The binder covers a mostly helical surface on the Mrr domain of a type IV restriction endonuclease protein from Sorangium cellulosum. Hydrophobic and aromatic side chains lie there among charged ones, next to a short loop. The binder is a 76-residue minibinder that meets this surface with two helices.

Target sequence: MVEESGFDFTPPDVAWFRFEDLPTYRRLSGAGVAEMDFTYWDPDHGRVVLLEVKDYTGRDAPGHLADCLIAKGRDSLVMLQSAWRGGDTAIGAALAGELPERLRVRSRVRLIFVLKADAATRMKPISTMKDRIDWSIRAYAELLGLRCDTLVMDQDKASKCGLPLRVSPPPR

Starting binder: GLEDLKKERDELEKKLDKMKKEFAKKRKEMEKEDKEKGTLESMGEVLKEIVKELSAMAKILVKIIKLEKKIKKAES

Computed backbone of the complex, before any changes:
């Protein structure tokens, strides 16, 4: 079980990784390359899922949150597409060698953004942010030649969707 | 009018096609150099340049998508 931003991620029995853990990514992260929190295979739907979680309980979200989330999705899609192109570049070959075998196979992709907030700090324009994120990611996916869709949801919806997440218990 | 919207959409599509061709050529050149060198510096530069060029093209594509919605509404 891996904790991230007030959520506990339960690694699936199937292929999964974090870009943050990849040796090549760790060497490149100082160059301003962003990343989604978790990447895993969803065998029930035959797709690769990239999952980002953010916690704004008791605080305001940044004014440019959508831009930050879009950058994470964009950079992750570029890295994933590079890995799927394999030996076309040294970066693609290096990343591909670091991925679990199932995730080296080009697949359709789903990006999921889970935003945790309480009622007092709920982000009013989630629907507006969702539309902007969707349009931008769709544009990037089309330009990269990837089949990709995007979901933006709160913690309550995430629980109903059966994601490998649960809200972390508060400290005792 | 509708003819003006279609003209603007077509001009942006031509611009995007030109940008795609220039990017494909630049990407091929960068990837060849990266494959030959394979340093952390060259790997980082490939990713940054891809992201930069994608961002520029994505802005144009979003404009095209918005225009296509306006054209479709005007034709209904």
């Amino acid at each position: 079980m891996v904790e991230e931003s007030g959520f506990d991620f339960t690694p699936p029995d199937v292929a999964w990784f974090r870009f943050e853990d990849l040796p090549t990514y760790r060497r490149l992260s100082g160059a301003g390359v962003a990343e989604m929190d978790f990447t895993y295979w969803d065998p029930d739907h035959g797709r690769v899922v990239l999952l980002e979680v953010k916690d704004y309980t008791g605080r305001d979200a940044p004014g440019h949150l959508a831009d930050c989330l879009i950058a994470k999705g964009r950079d992750s899609l570029v890295m994933l597409q590079s890995a799927w192109r394999g030996g076309d570049t040294a970066i693609g070959a290096a990343l591909a060698g670091e991925l679990p075998e199932r995730l080296r196979v080009r697949s359709r992709v789903r990006l999921i953004f889970v935003l945790k907030a309480d009622a007092a700090t709920r982000m009013k324009p989630i629907s507006t942010m969702k539309d902007r994120i969707d349009w931008s990611i769709r544009a990037y996916a089309e330009l990269l030649g990837l089949r990709c869709d995007t979901l933006v949801m709160d913690q309550d919806k995430a629980s109903k969707c059966g994601l490998p997440l649960r809200v972390s218990p508060p400290p005792r | 009018g509708l003819e003006d919207l279609k003209k603007e959409r077509d001009e942006l599509e031509k611009k995007l096609d030109k940008m795609k061709k220039e990017f494909a050529k630049k990407r091929k050149e960068m990837e060849k150099e990266d494959k030959e060198k394979g340093t952390l510096e060259s790997m980082g530069e490939v990713l940054k340049e891809i992201v930069k060029e994608l961002s520029a093209m994505a802005k144009i594509l979003v404009k095209i998508i918005k225009l296509e919605k306006k054209i479709k509404k005007a034709e209904s």

None of these binders has been made or assayed, so every structure and every effect on binding is a computed prediction. Each variant carries one or two swaps and is compared with the parent sequence, meaning the best design up to that point.

## Position 47

Q: Going by the predictions, is L47->A a swap I'd regret ordering?

A: Probably; predicted binding gets worse. In the parent, L47 on the binder's second helix rests against the target's M79 and I91. With alanine, the binder has no reliable placement on the target. A methyl group likely cannot reach the hydrophobic surface that leucine covers. The parent stays.

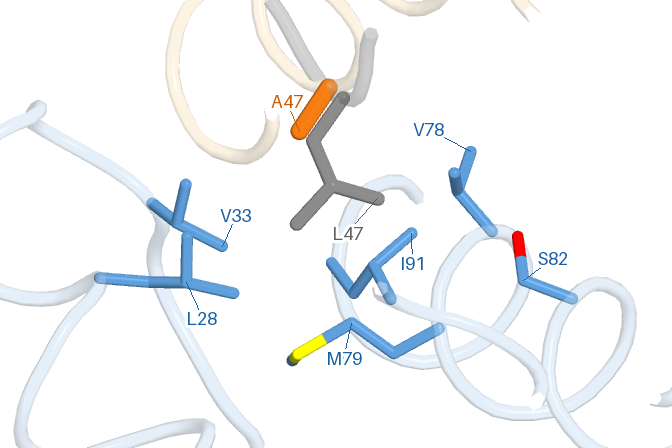
L47->A near target L28, V33, V78, M79, S82 and I91, with the old side chain in gray, the new one in orange and target residues in blue. Dashes in these pictures mark polar contacts in a single prediction; the text counts only contacts that most of the models share.

## Position 62

Q: Is the target predicted to be bound less tightly after V62->L?

A: Yes, less tightly. V62, farther along the second helix, only grazes the target's W135 and A139. A longer side chain might seem a way to close the gap, but the leucine variant has no dependable binding geometry. Leucine may be the wrong shape here, though such faint contacts offer little explanation. Valine is kept.

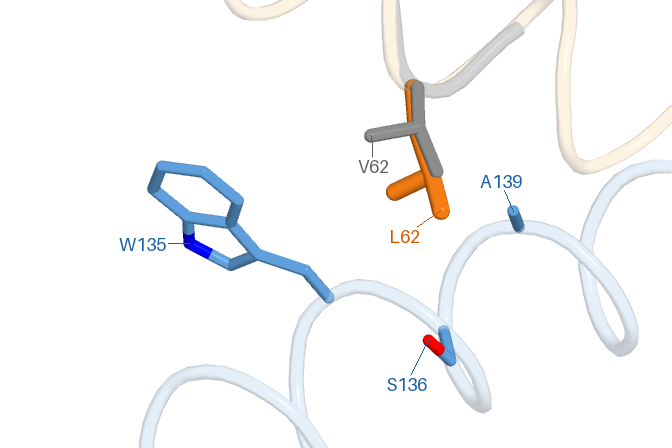
V62->L near target W135, S136 and A139, with the models superimposed.

## Position 66

Q: What does K66->H do to predicted binding?

A: Nothing notable; it holds about steady. K66, near the end of the second helix, lies against the target's W135, whereas histidine only brushes it. Lysine's long carbon chain suits a tryptophan ring, but this contact seems to contribute little. The parent is unchanged.

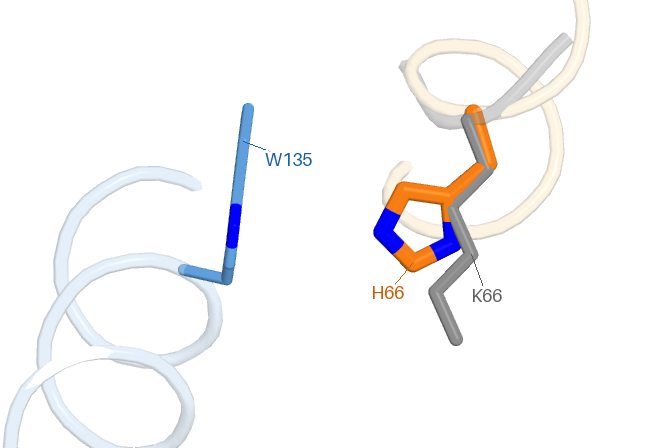
K66->H beside target W135.

## Position 35

Q: Is K35->T expected to let the binder engage the target more strongly?

A: No, less strongly. K35, on the first helix, skims the target's G87, D88 and A90, and the threonine variant cannot be placed with confidence. Those light contacts hardly account for the loss. Lysine's positive charge may help near D88, or threonine, which branches close to the backbone, may suit the helix less well. Lysine stays.

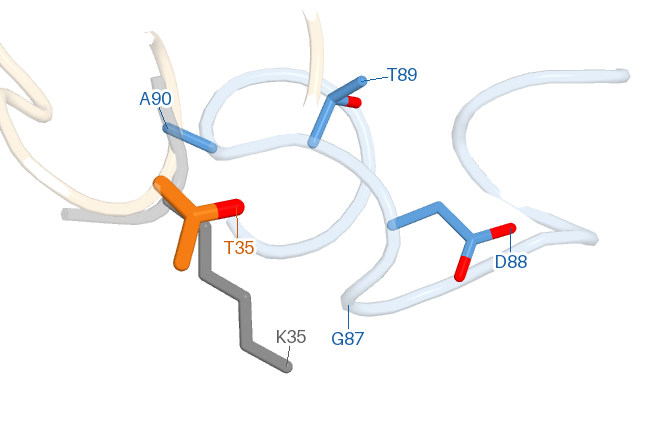
K35->T near target G87, D88, T89 and A90.

## Position 31

Q: On predicted binding, would I regret ordering E31->D?

A: No, predicted binding improves greatly. E31, on the first helix, forms a salt bridge with the target's R85 and leans on T89. Aspartate does the same with a side chain one carbon shorter, while elsewhere the binder's L47 loses touch with target M79.

These contacts do not explain so large a gain. One possibility is that the shorter, less flexible acid holds the salt bridge at a better distance. This variant becomes the parent sequence.

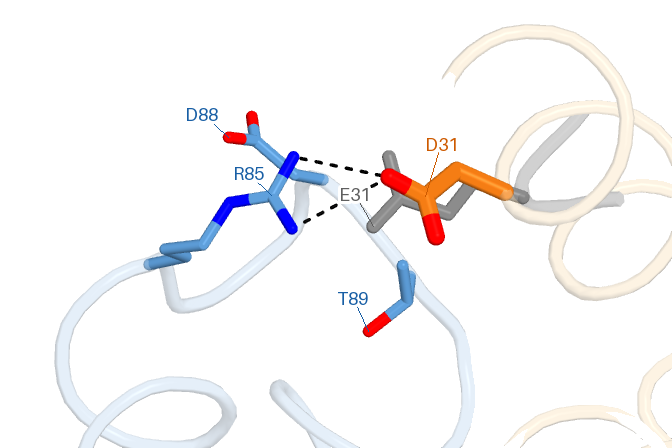
E31->D with target R85, D88 and T89.

## Position 55

Q: Will the modelled hold on the target be looser after S55->N?

A: Yes, much looser. In the current parent, S55 in the middle of the second helix hydrogen-bonds to the target's Y140. Asparagine can also form hydrogen bonds, yet the variant finds no convincing seat on the target. Its larger amide may not fit where a small hydroxyl does. Serine remains.

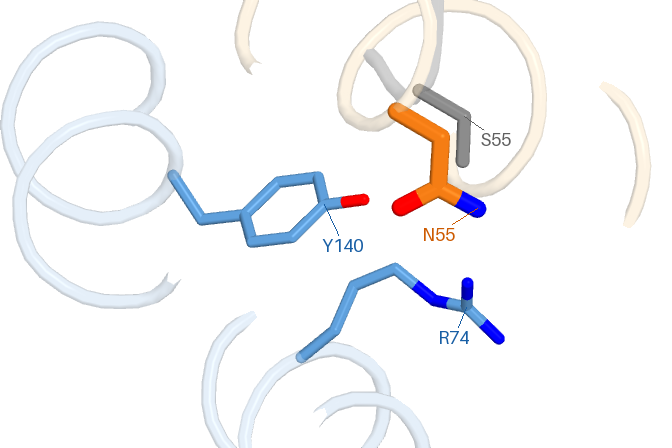
S55->N near target R74 and Y140, with the models superimposed.

## Positions 61 and 62

Q: What is L61->H + V62->A predicted to do to binding?

A: It weakens predicted binding. On the second helix, L61 sits against the target's A139, E142 and L143, while histidine keeps only A139. V62 lightly touches target W135, S136 and A139, while alanine makes no lasting contact. Both swaps withdraw hydrophobic surface from the same target helix, a plausible cause, but their effects cannot be separated. Neither is carried forward.

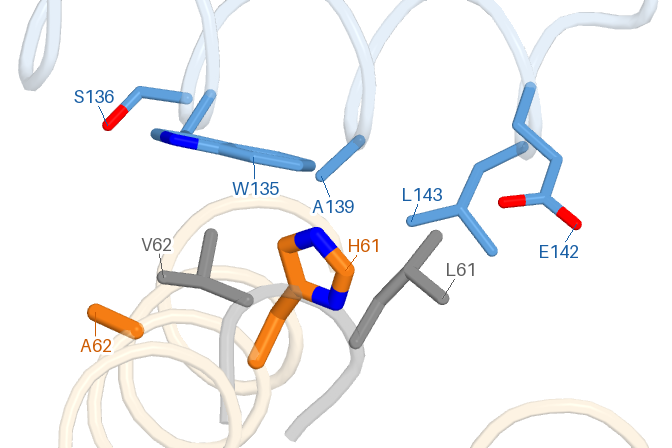
L61->H + V62->A alongside target W135, S136, A139, E142 and L143.

## Position 46

Q: Will V46->F let the binder engage the target more strongly in the model?

A: Yes, far more strongly. V46, on the second helix, has no consistent contact with the target, but phenylalanine reaches T89 and I91. Other binder residues gain contacts too: D34 with target T89, M43 with target L28, and L47 with target V33.

The ring probably fills space that valine leaves empty and settles this part of the binder against the target. F46 joins D31 in the parent sequence.

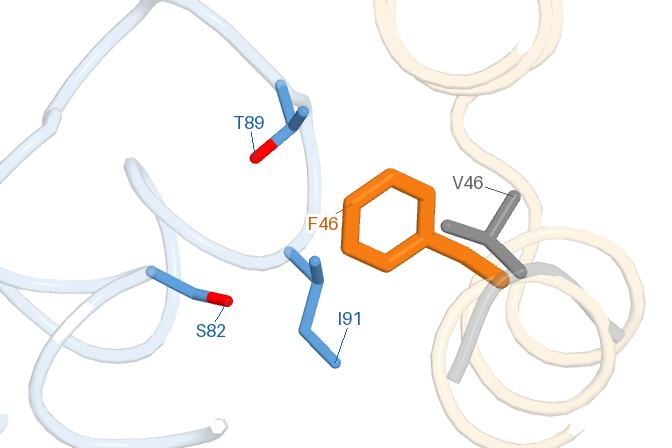
V46->F near target S82, T89 and I91.

## Position 54

Q: Is L54->N an order I'd regret, judging by predicted binding?

A: Very likely; predicted binding gets much worse. L54, midway along the second helix, nestles among the target's Y140, L143 and L144. In the variant the binder sits differently, and asparagine touches target I91 instead. Burying a polar amide without hydrogen-bond partners is costly, which may be why the binder leaves its original position. Leucine is retained.

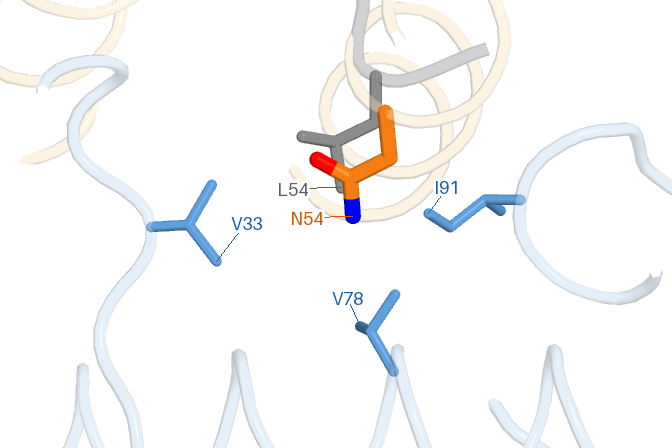
L54->N with target V33, V78 and I91, with the models superimposed.

## Position 51

Q: Should I expect the target to be bound less tightly after V51->A?

A: Yes, the prediction is for looser binding. V51 on the second helix presses against the target's R74, and alanine still touches it. Elsewhere, binder S55 gains a hydrogen bond to R74 and binder K69 meets target W135, while binder L61 loses target E142.

This mixed picture does not clearly explain the decline. Valine may simply cover the nonpolar stem of the arginine better. The parent stands.

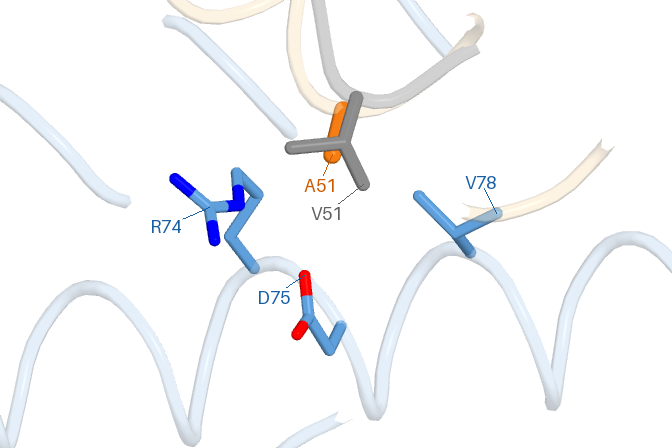
V51->A near target R74, D75 and V78.

## Position 55 again

Q: What does S55->D do to binding in the model?

A: It sharply weakens predicted binding. Aspartate keeps serine's hydrogen bond to the target's Y140, and also lies against target R74 and forms a salt bridge with it. Meanwhile binder M43 loses target L28, and binder L61 loses target E142.

A new salt bridge is therefore no guarantee of a gain. Asparagine and aspartate both fare badly here, which suggests that a side chain bigger than serine disturbs the fit. Aspartate may also pay for shedding water from its charge. S55 stays.

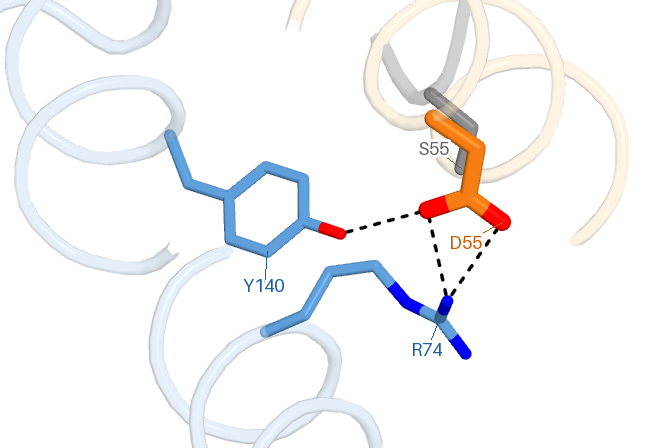
S55->D with target R74 and Y140.

## Position 34

Q: Is the binder predicted to engage the target more strongly with D34->L?

A: No, far less strongly. D34, on the first helix, touches the target's T89 and A90 and hydrogen-bonds to the backbone of A90 and I91. Leucine's side chain cannot make those bonds. The binder adopts another orientation, in which L34 merely grazes target Y140.

Aspartate probably caps the exposed backbone NH groups at the start of a target helix, helping to fix the binder's position. It is kept.

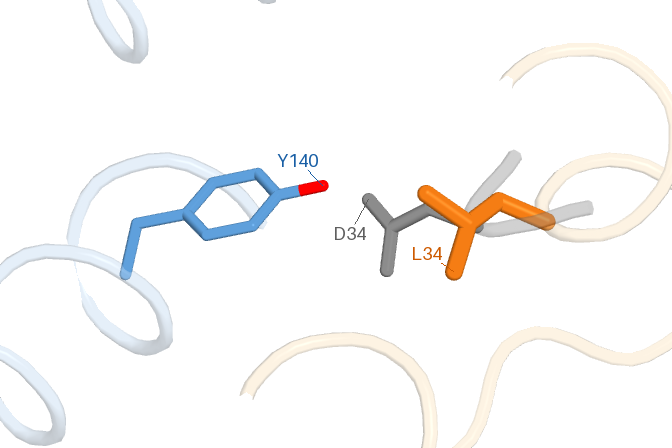
L34 from the D34->L swap beside target Y140, with the models superimposed.

## Position 47 again

Q: With D31 and F46 in place, do the predictions say I'd regret ordering L47->A?

A: Very probably; predicted binding gets much worse. L47 now lies against the target's V33 and I91, and alanine again leaves the binder without a trustworthy placement. The neighboring F46 also touches I91, but apparently cannot make up for the lost leucine. The parent is retained.

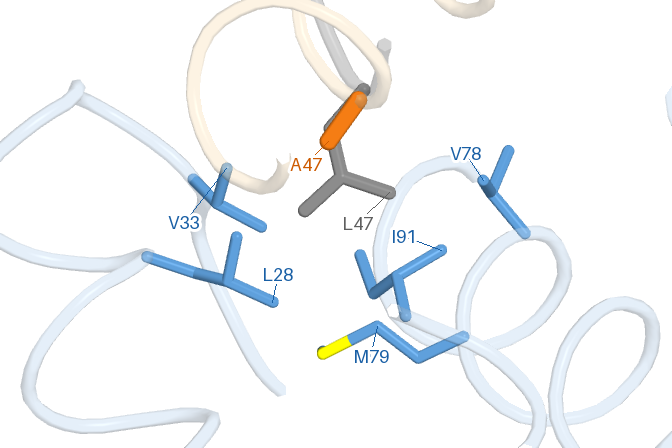
L47->A near target L28, V33, V78, M79 and I91.

## Positions 44 and 65

Q: Will the target be bound less tightly, in the model, after G44->R + I65->L?

A: No, more tightly. G44, early in the second helix, scarcely reaches the target's L28. Arginine lies across target L28 and A31 and hydrogen-bonds to the backbone of target R27. Toward the other end of the helix, leucine at 65 rests on target W135, as isoleucine does. Binder K69 also gains contact with W135, while binder M43 loses L28.

Arginine offers a nonpolar stem and a hydrogen-bonding tip, and both new residues favor helices more than those they replace. Neither swap is tested alone, so the gain belongs to the pair. Both enter the parent sequence.

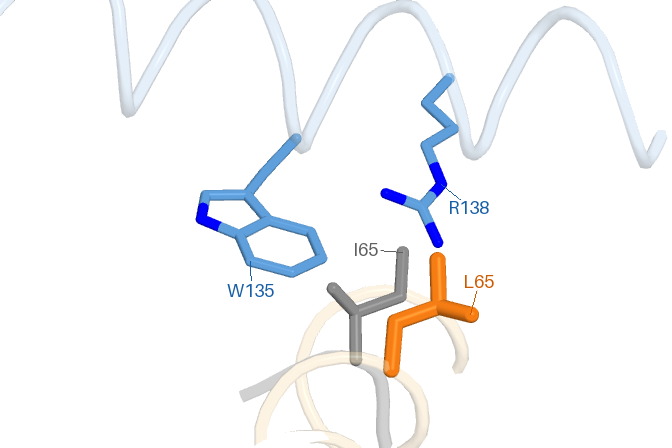
The I65->L swap near target W135 and R138.

## Positions 20 and 61

Q: What is the computed effect of K20->R + L61->Y on binding?

A: Nothing notable; predicted binding stays about level. K20 on the first helix just brushes the target's L143, and arginine makes fuller contact with it. At 61, tyrosine keeps leucine's contacts with target A139 and E142 but gives up L143. The changes may offset each other, or each may matter little. The parent is kept.

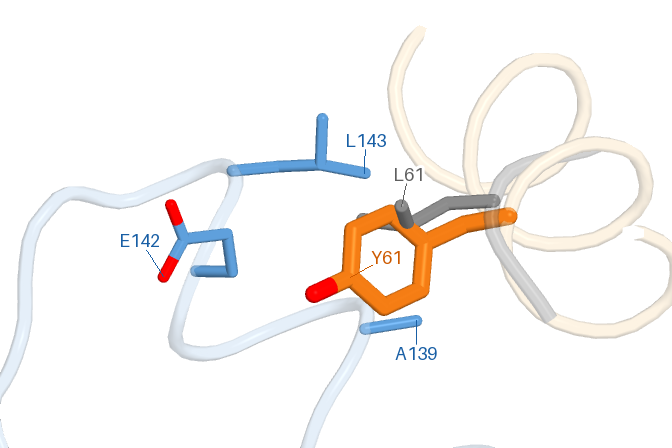
The L61->Y swap beside target A139, E142 and L143.

## Position 43

Q: Do the predictions have M43->K engaging the target more strongly?

A: No, much less strongly. M43, on the second helix, covers the target's A90 and I91. With lysine, the binder docks differently, and K43 ends up against target W135, A139 and Y140. The two side chains are similar in length, so the likely problem is placing a charge on a nonpolar patch. Methionine stays.

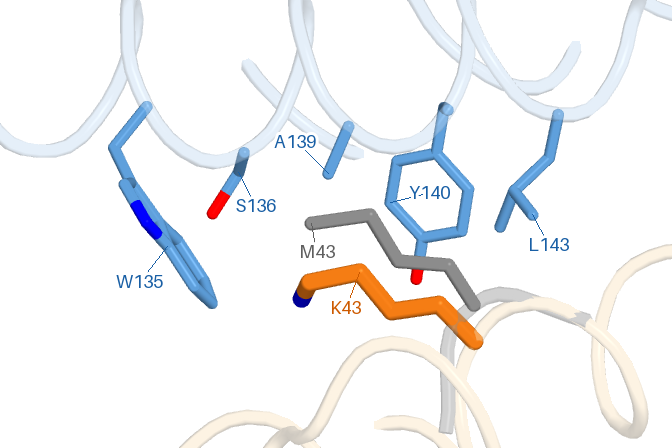
M43->K with target W135, S136, A139, Y140 and L143, with the models superimposed.

## What this target wants

The best design carries E31->D + G44->R + V46->F + I65->L. It is predicted to bind far better than the starting binder, with a confidently modelled interface.

Final binder: GLEDLKKERDELEKKLDKMKKEFAKKRKEMDKEDKEKGTLESMREFLKEIVKELSAMAKILVKILKLEKKIKKAES

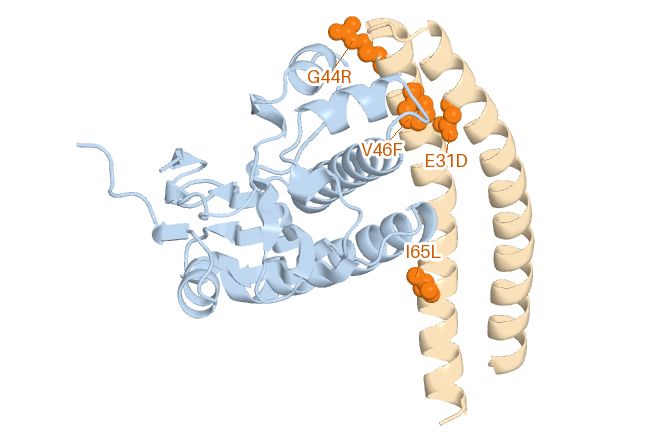
The final complex, with the target in pale blue, the binder in pale orange and side chains that differ from the start as orange spheres.

The predictions favor a hydrophobic face along the binder's second helix. M43, F46 and L47 gather around the target's I91, and L54 sits among target Y140, L143 and L144. These positions appear to need sizeable nonpolar side chains, with phenylalanine much preferred to valine at 46. Valine is favored over alanine at 51, against target R74.

The predictions also favor short polar side chains in specific places: D31 paired with target R85, D34 bonded to the backbone of target A90 and I91, and S55 bonded to target R74 and Y140 in the final model. R44, by target L28, and L65, on target W135, are favored as a pair. Position 66 tolerates histidine, and 61 tolerates tyrosine when accompanied by R20.

The swaps to avoid, by these predictions, are alanine at 47, a charge such as lysine at 43, asparagine at 54, leucine at 34, and asparagine or aspartate at 55. Threonine at 35, leucine at 62, and histidine at 61 together with alanine at 62 are also disfavored.